# Designing a minibinder for a bacterial zinc-finger protein

An arginine sits at the very end of the target chain, the only loop residue in a binding site otherwise built from helices. The target is a bacterial zinc-finger domain-containing protein, possibly just one domain of it, and the binder is a 90-residue minibinder. All structures and outcomes here are computed, with no affinity measurements behind them.

Target sequence: MLLKPSDLKMLVQATLVTREQEIGCDTCLDRVAAYAEVHLAGLPTPEALRLVEEHLAICGECQEEFAALAAALDEGAR

Starting binder: MFRRLLELFERLARIAERYPSERLANFAAYARIFRRVVGSGKASEETLRRLARLTLRMAKRAFASNYEALTEEERREAEEAMREAERLLN

Folding the sequences together gives this model.
Amino acid sequence: MLLKPSDLKMLVQATLVTREQEIGCDTCLDRVAAYAEVHLAGLPTPEALRLVEEHLAICGECQEEFAALAAALDEGAR
Amino acid sequence: MFRRLLELFERLARIAERYPSERLANFAAYARIFRRVVGSGKASEETLRRLARLTLRMAKRAFASNYEALTEEERREAEEAMREAERLLN
Repeated sequence: MLLKPSDLKMLVQATLVTREQEIGCDTCLDRVAAYAEVHLAGLPTPEALRLVEEHLAICGECQEEFAALAAALDEGAR
Repeated sequence: MFRRLLELFERLARIAERYPSERLANFAAYARIFRRVVGSGKASEETLRRLARLTLRMAKRAFASNYEALTEEERREAEEAMREAERLLN
């Protein structure tokens, strides 16, 4: 199947729409405290925080932030 | 110093709770966590310093993003509280 210029533009736009279902570090950090409270309370992850959970699985910087927050909560809970 | 930091963060959180902003709500969650961890009496000084620096960073982000929504008095109160918290953590 040959790609025309209009097909390429459509494919790029479809990729951008798909990327709207992923969050960046800023958005993750804006939500990570809420996620940590839900996660450490043993509650199911709400759909609104699913993208935070997915981002933490692939981003080392945000995972370190979550780990520091979780460690503080664990120390306080002993 | 950590009890003073808690007072400052709680002052900021009371302002933050007046506004429907995700970033302000995130900061308020950090302040609640700081209160819990400080109140436990069990966290190390290193852990408390790390958490306090993070909480202050979240406050700075949240209040900068929502500066225009605040009253003049709220802006002054927030700036004073963040400045004192930064001084204590320096």

Besides that arginine, Arg78, the target offers a nonpolar patch around Ala33, Leu69, Ala72 and Leu73, bordered by Arg31 and the acidic Asp26, Asp30, Glu37, Glu65 and Glu75. The binder meets it with helices 2 and 3 and the loop between them. Each mutant carries swaps in the binder and is compared with the working design, the best one so far.

## Asparagine 26 to arginine, arginine 57 to tyrosine

Which way does predicted binding move with these swaps? Sharply downward. In the starting binder, Asn26 on helix 2 hydrogen bonds to the backbone of the target's Leu29 and rests against Asp30, while Arg57 on helix 3 forms a salt bridge with the target's Glu65. The mutant cannot be placed with confidence. A long arginine may not fit so near the backbone, and tyrosine lacks the charge for a bridge, but the two effects cannot be separated.

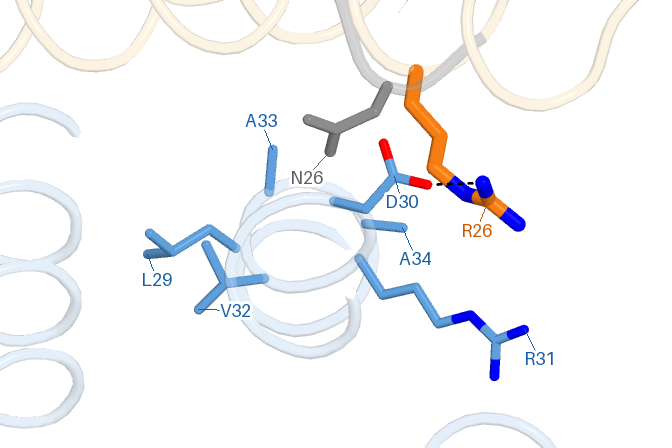
Asparagine 26 to arginine beside target residues Leu29 to Ala34, with the old side chain gray, the new one orange and the target's residues blue. Each close-up shows one of several predicted models, with close polar atoms joined by dashes; the text follows the consensus of the predictions, so the two can differ.

## Isoleucine 33 to glutamate, valine 37 to serine, leucine 51 to valine, leucine 54 to tyrosine

Is this mutant predicted to be a better binder, a worse one or equivalent? Much worse, with no reliable bound structure. The binder's Ile33 normally lies against the target's Glu37, Leu69 and Leu73, its Val37 and Leu51 cover Ala72, and its Leu54 grazes Glu65. Putting charged, polar or smaller groups over the nonpolar patch probably spoils the packing, though no single swap can be blamed.

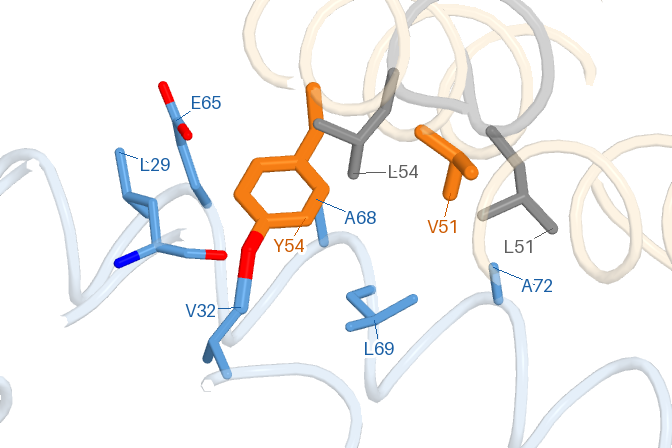
Leucine 54 to tyrosine and leucine 51 to valine, with the target's Glu65, Ala68, Leu69 and Ala72.

## Asparagine 26 to tryptophan, arginine 36 to isoleucine, serine 44 to lysine, leucine 51 to tryptophan

Frankly, is this set bad news for binding? Yes, predicted binding suffers badly, and the model finds no convincing arrangement. The binder's Asn26 and Leu51 sit close against the target, so two tryptophans may be too bulky. Isoleucine also cannot keep Arg36's salt bridge to the target's Glu37. Ser44, in the binder's loop, bonds to the target's Glu75 through its backbone, which lysine could in principle still do.

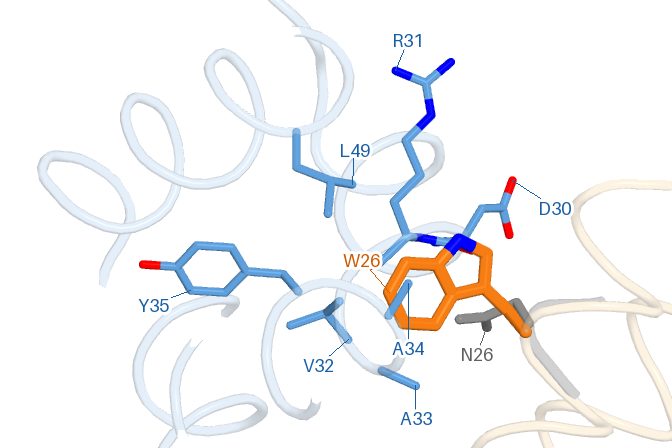
Asparagine 26 to tryptophan, laid onto the earlier design's pose, with the target's Asp30 to Tyr35 and Leu49.

## Methionine 58 to histidine

Where does this swap take predicted binding? Upward. Methionine on helix 3 only brushes the target's Leu29, whereas histidine packs against it and hydrogen bonds to Glu65. A flat ring with polar nitrogens seems well suited to a spot between a leucine and an acid. The binder's Tyr30 also gains a bond to Glu65 and its Arg50 meets the target's Ala68, although its Arg36 loses the bridge to Glu37. This mutant becomes the working design.

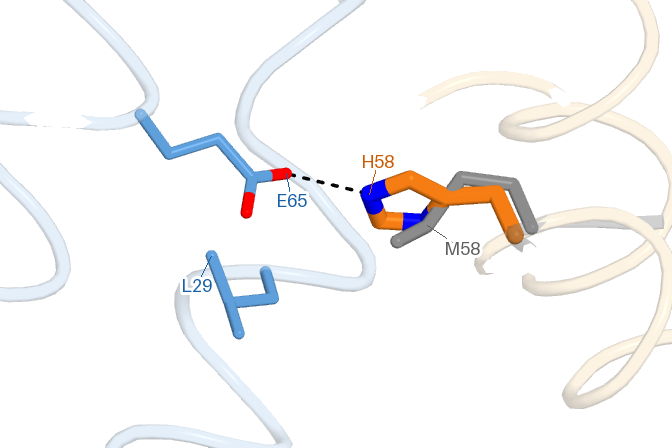
Methionine 58 to histidine, with the target's Leu29 and Glu65.

## Arginine 23 to tyrosine, tyrosine 30 to aspartate, arginine 36 to methionine, arginine 61 to tyrosine

How does this mutant rate: better, worse or equivalent? Far worse in the prediction, and its position on the target is uncertain. The binder's Arg23 and Arg61 had bridged to the target's Asp30, with Arg61 also holding Asp26. Its Tyr30 had covered the target's Val32, Ala33 and Leu69 while bonding to Glu65, and its Arg36 hardly made contact. Removing three positive charges and adding a negative one is probably a poor match for this acidic site.

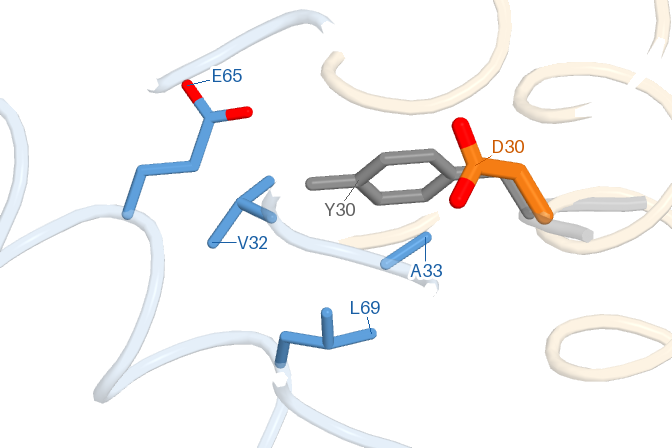
Tyrosine 30 to aspartate, laid onto the earlier design's pose, with the target's Val32, Ala33, Glu65 and Leu69.

## Threonine 47 to isoleucine

Does this swap spell trouble? Yes, predicted binding falls. Both side chains, on helix 3, pack against the target's Ala72 and Glu75, but only threonine has a hydroxyl to bond with Glu75. That lost bond is the likeliest cause. Farther away, the binder's Asn26 loses a bond to the backbone of the target's Ala33, and its Glu22 sits near the like-charged Asp30.

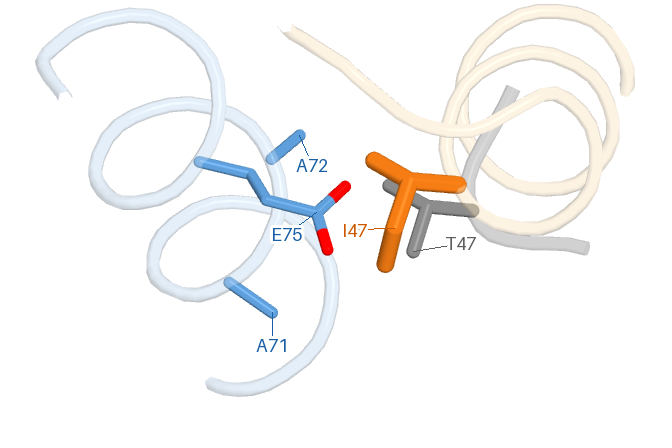
Threonine 47 to isoleucine, with the target's Ala71, Ala72 and Glu75.

## Asparagine 26 to aspartate

In which direction does predicted binding go? Downward, and the bound structure becomes uncertain. In the working design, Asn26 bonds to the target's backbone at both Leu29 and Ala33. Aspartate is nearly the same shape, but it cannot donate hydrogen bonds and would bring a negative charge against the target's Asp30. Matching the size is apparently not enough.

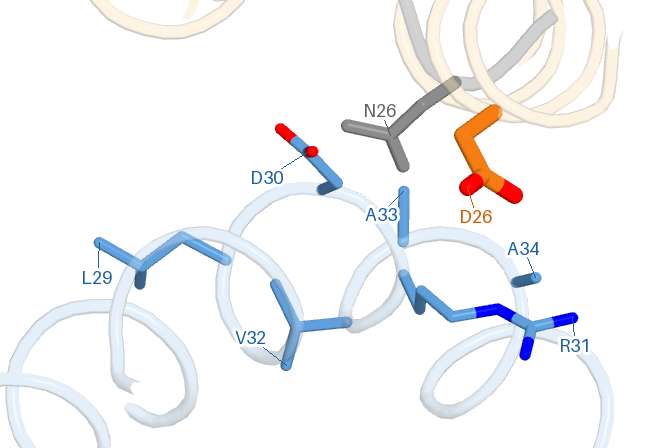
Asparagine 26 to aspartate, with the target's Leu29 to Ala34.

## Glutamate 22 to tyrosine, serine 40 to threonine

Better, worse or equivalent? A worse binder, by prediction. On helix 2, tyrosine still leans on the target's Arg31 but gives up glutamate's salt bridge with it. Threonine keeps serine's contact with the target's Gly76 and adds a bond to its backbone. The lost charge pair may outweigh that gain.

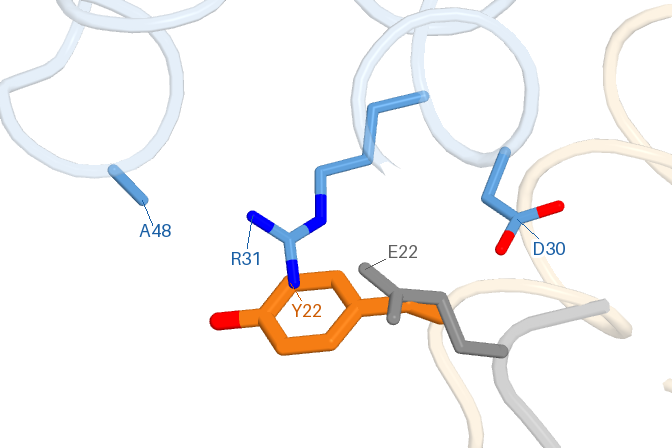
Glutamate 22 to tyrosine, with the target's Asp30, Arg31 and Ala48.

## Arginine 23 to histidine, tyrosine 30 to asparagine, serine 40 to tyrosine, arginine 50 to methionine

Is this bad news for binding? Yes, it is expected to weaken. The binder's His23 makes a hydrogen bond to the target's Asp30 in place of a salt bridge. Its Asn30 scarcely reaches Ala33 and Leu69, and loses tyrosine's bond to Glu65. The new Tyr40 spreads across the target's Gly76 and Ala77, and Met50 keeps the contact with Ala68. The binder's Arg36 also takes over from Arg32 in bridging to Glu37. Losing the ring at position 30 is a plausible cost among several.

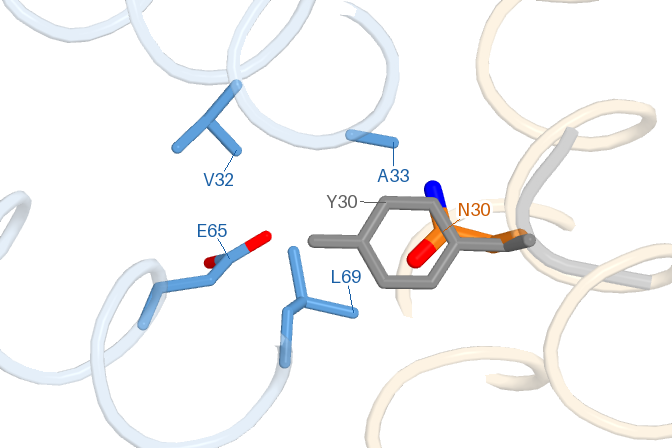
Tyrosine 30 to asparagine, with the target's Val32, Ala33, Glu65 and Leu69.

## Lysine 42 to glycine, histidine 58 to arginine

Which way does predicted binding move here? Nowhere; it stays about flat. Glycine in the binder's loop gives up lysine's packing and backbone bond with the target's Arg78, and the binder's Arg61 loses its bond to the backbone of Asp26. At position 58, arginine still packs against the target's Leu29 and forms a salt bridge with Glu65. The changes may be minor or may cancel. The working design keeps lysine and histidine.

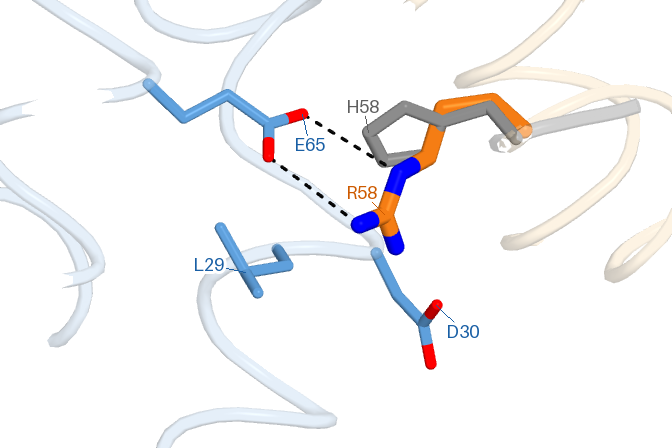
Histidine 58 to arginine, with the target's Leu29, Asp30 and Glu65.

## Alanine 29 to aspartate, arginine 57 to glutamine

Does this pair make a better, worse or equivalent binder? A better one, the model predicts. On helix 2, aspartate only skims the target's Ala33 and Ala34, where alanine had packed against Ala33. Glutamine drops the bridge to Glu65 without replacing it. The binder's Arg36 regains its bridge to the target's Glu37, while its Val37 loses touch with Leu73. These contacts do not readily explain the gain. Both swaps enter the working design.

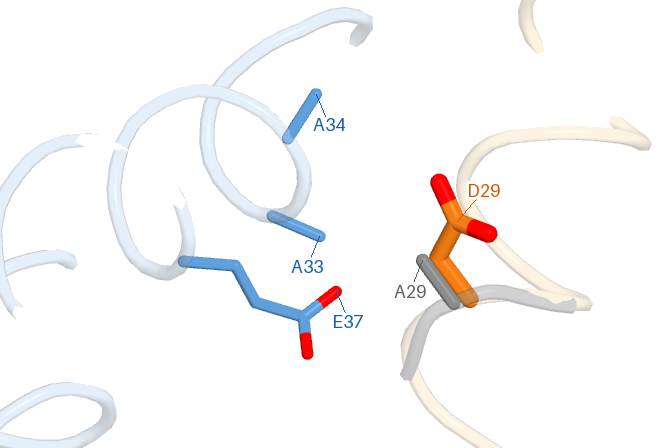
Alanine 29 to aspartate, with the target's Ala33, Ala34 and Glu37.

## Asparagine 26 to tyrosine, alanine 43 to asparagine

Honestly, do these swaps hurt? Yes, predicted binding drops steeply, and no dependable complex emerges. Ala43 in the binder's loop has only a glancing contact with the target's Glu75, so suspicion falls on position 26. Tyrosine there probably cannot reproduce the small amide's two bonds to the target's backbone.

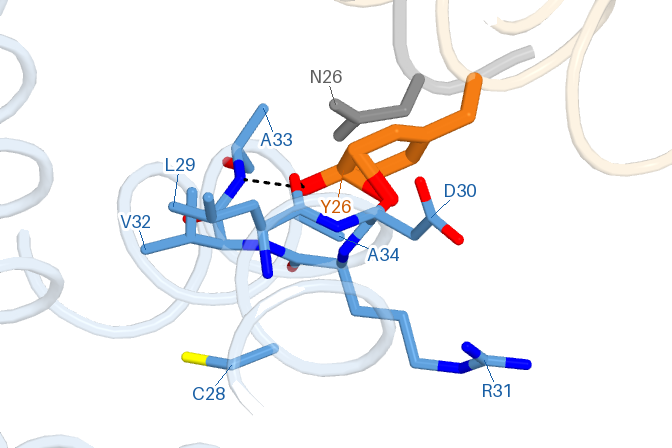
Asparagine 26 to tyrosine, with the target's Cys28 to Ala34.

## Histidine 58 to glutamine, glutamate 80 to arginine

Where does predicted binding go with this pair? It stays roughly level. Glutamine keeps the hydrogen bond to the target's Glu65 but loses the packing against Leu29, and the binder's Ile33 slips off Leu69. Position 80, on helix 4, makes no lasting contact either way. The polar bond may be the more useful part of histidine's role. Neither swap is kept.

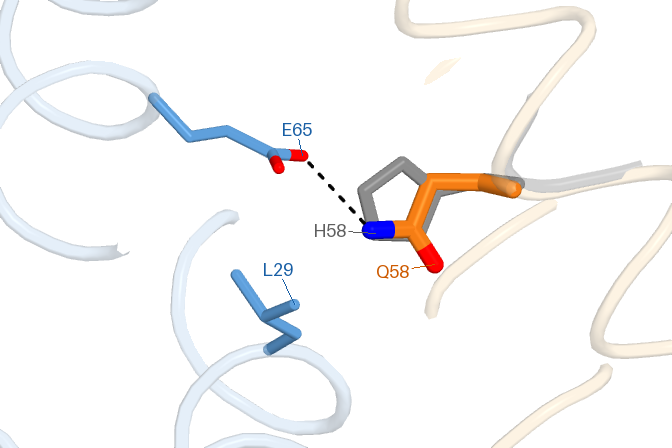
Histidine 58 to glutamine, with the target's Leu29 and Glu65.

## Arginine 36 to aspartate

Is this mutant better, worse or equivalent? About equivalent in the prediction. Aspartate on helix 2 loses the salt bridge to the target's Glu37 and finds no stable partner. The bridge seems dispensable, perhaps because the binder's Arg32 can pair with the same glutamate. The working design retains arginine.

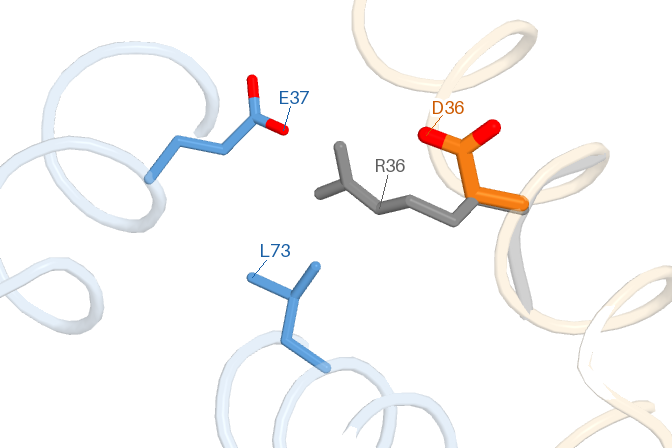
Arginine 36 to aspartate, with the target's Glu37 and Leu73.

## Glutamate 22 to lysine, histidine 58 to lysine

Are two new lysines bad news? Yes, modelled binding suffers. The binder's Lys22 escapes a like-charge encounter with the target's Asp30, but faces the positive Arg31 where glutamate had a salt bridge. Its Lys58 bridges to Glu65 but leaves Leu29, and its Arg23, Tyr30 and Ile33 each lose some packing. Since position 58 has tolerated other polar residues, the charge reversal at 22 is the likelier cause.

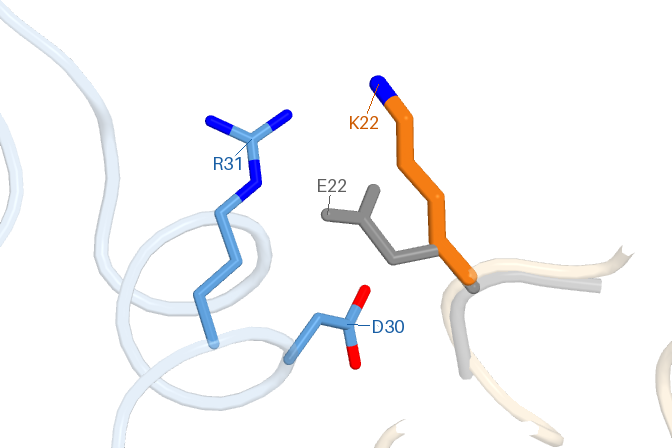
Glutamate 22 to lysine, with the target's Asp30 and Arg31.

## Glutamate 22 to serine, arginine 36 to tyrosine

Which direction does predicted binding take? Downward. Serine loses the bridge to the target's Arg31 and barely reaches Asp30. Tyrosine trades the Glu37 bridge for packing against the target's Leu73 and Gly76, plus a bond to the Gly76 backbone. All three mutants lacking the binder's Glu22 fare worse, which suggests its bridge matters, although each carries a second swap.

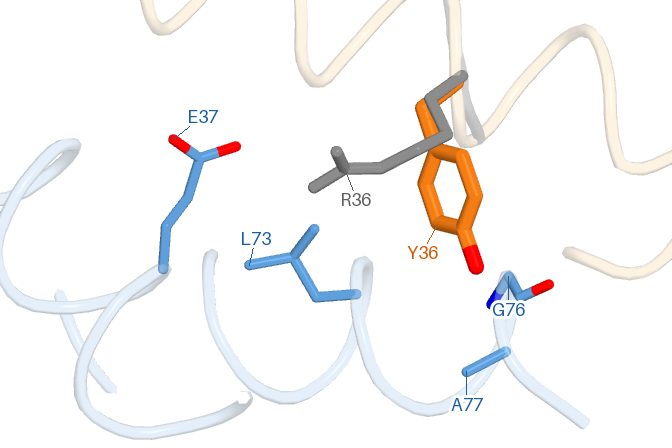
Arginine 36 to tyrosine, with the target's Glu37, Leu73, Gly76 and Ala77.

## Phenylalanine 2 to leucine, leucine 54 to glutamine, glutamine 57 to arginine, arginine 83 to glutamate

What is the verdict: better, worse or equivalent? A better binder, as computed. On helix 3, leucine merely rested against the target's Glu65, while glutamine also bonds to its side chain and backbone. The binder's Arg57 restores the original salt bridge to that glutamate, though its Arg50 loses contact with the target's Ala68. Positions 2 and 83 have no sustained contact with the target. The richer network around Glu65 probably explains the gain, but no swap is isolated. All four join the working design.

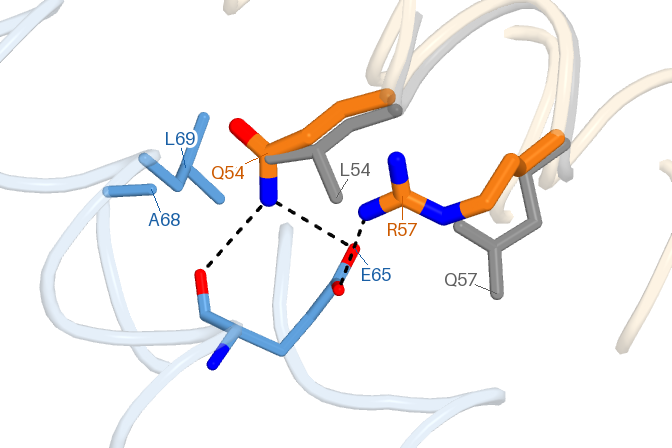
Leucine 54 to glutamine and glutamine 57 to arginine, with the target's Glu65, Ala68 and Leu69.

## Aspartate 29 to alanine, lysine 42 to arginine, serine 44 to arginine, histidine 58 to arginine

Is this combination bad news? Yes, predicted binding falls a long way. Locally much looks sound: the binder's Ala29 packs against the target's Ala33, Arg42 keeps lysine's hold on Arg78, and Arg44 adds a bridge to Glu75. However, the binder's Arg58 turns from Leu29 and Glu65 toward Asp30, its Leu51 leaves Ala72, and its Arg36 loses Glu37. Arginine at 58 is tolerated in an earlier mutant, so the combination may be shifting the fit. The contacts do not fully account for so large a drop.

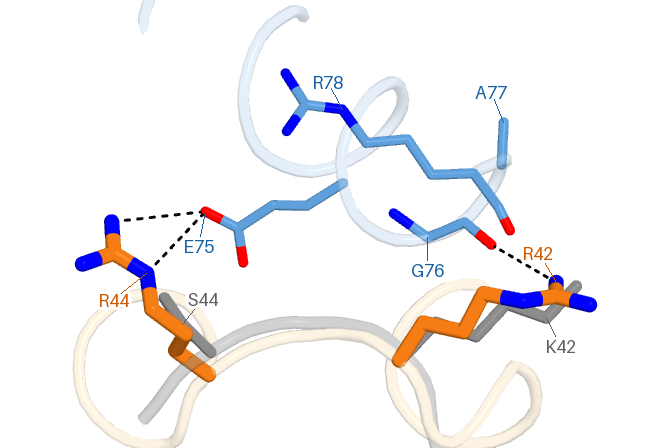
Lysine 42 to arginine and serine 44 to arginine, with the target's Glu75 to Arg78.

## The resulting design

The best design is the mutant that introduces Gln54. It is predicted to bind far better than the starting binder, with a confidently modelled interface. Its net swaps are phenylalanine 2 to leucine, alanine 29 to aspartate, leucine 54 to glutamine, methionine 58 to histidine and arginine 83 to glutamate.

Final binder: MLRRLLELFERLARIAERYPSERLANFADYARIFRRVVGSGKASEETLRRLARQTLRHAKRAFASNYEALTEEERREAEEAMEEAERLLN

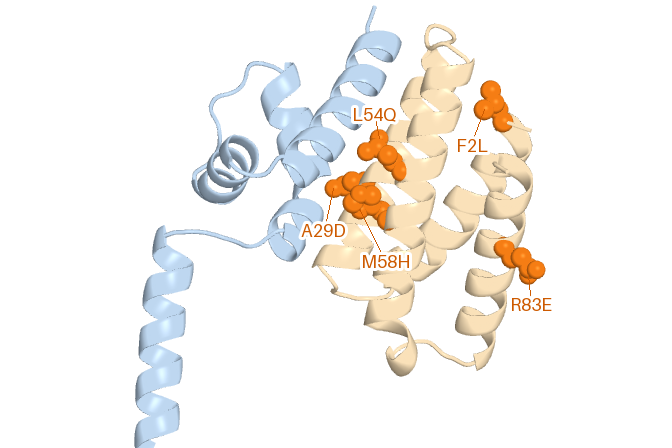
The whole final complex, with the target pale blue, the binder pale orange and the side chains that differ from the start as orange spheres.

## What this target wants from a binder

The predictions favor surrounding the target's Glu65 with hydrogen-bond donors, here the binder's Tyr30, Gln54, Arg57 and His58. They also favor a small, neutral amide at binder position 26, bonded to the target's backbone, and a hydroxyl at 47 for the target's Glu75. The single swaps give the clearest support to His58, Asn26 and Thr47.

Mutants with several swaps suggest keeping the binder's Tyr30 ring and its nonpolar Ile33, Val37 and Leu51 over the target's alanine and leucine patch. They also point to arginines at binder positions 23 and 61 for the target's Asp30 and Asp26, and a glutamate at 22 for its Arg31. Binder position 36 appears more forgiving.

The predictions disfavor bulk or charge at binder position 26, a purely nonpolar side chain at 47, loss of the acid at 22, and polar groups in place of the nonpolar core of the interface. Although the site is acidic, simply adding positive charge does not improve predicted binding.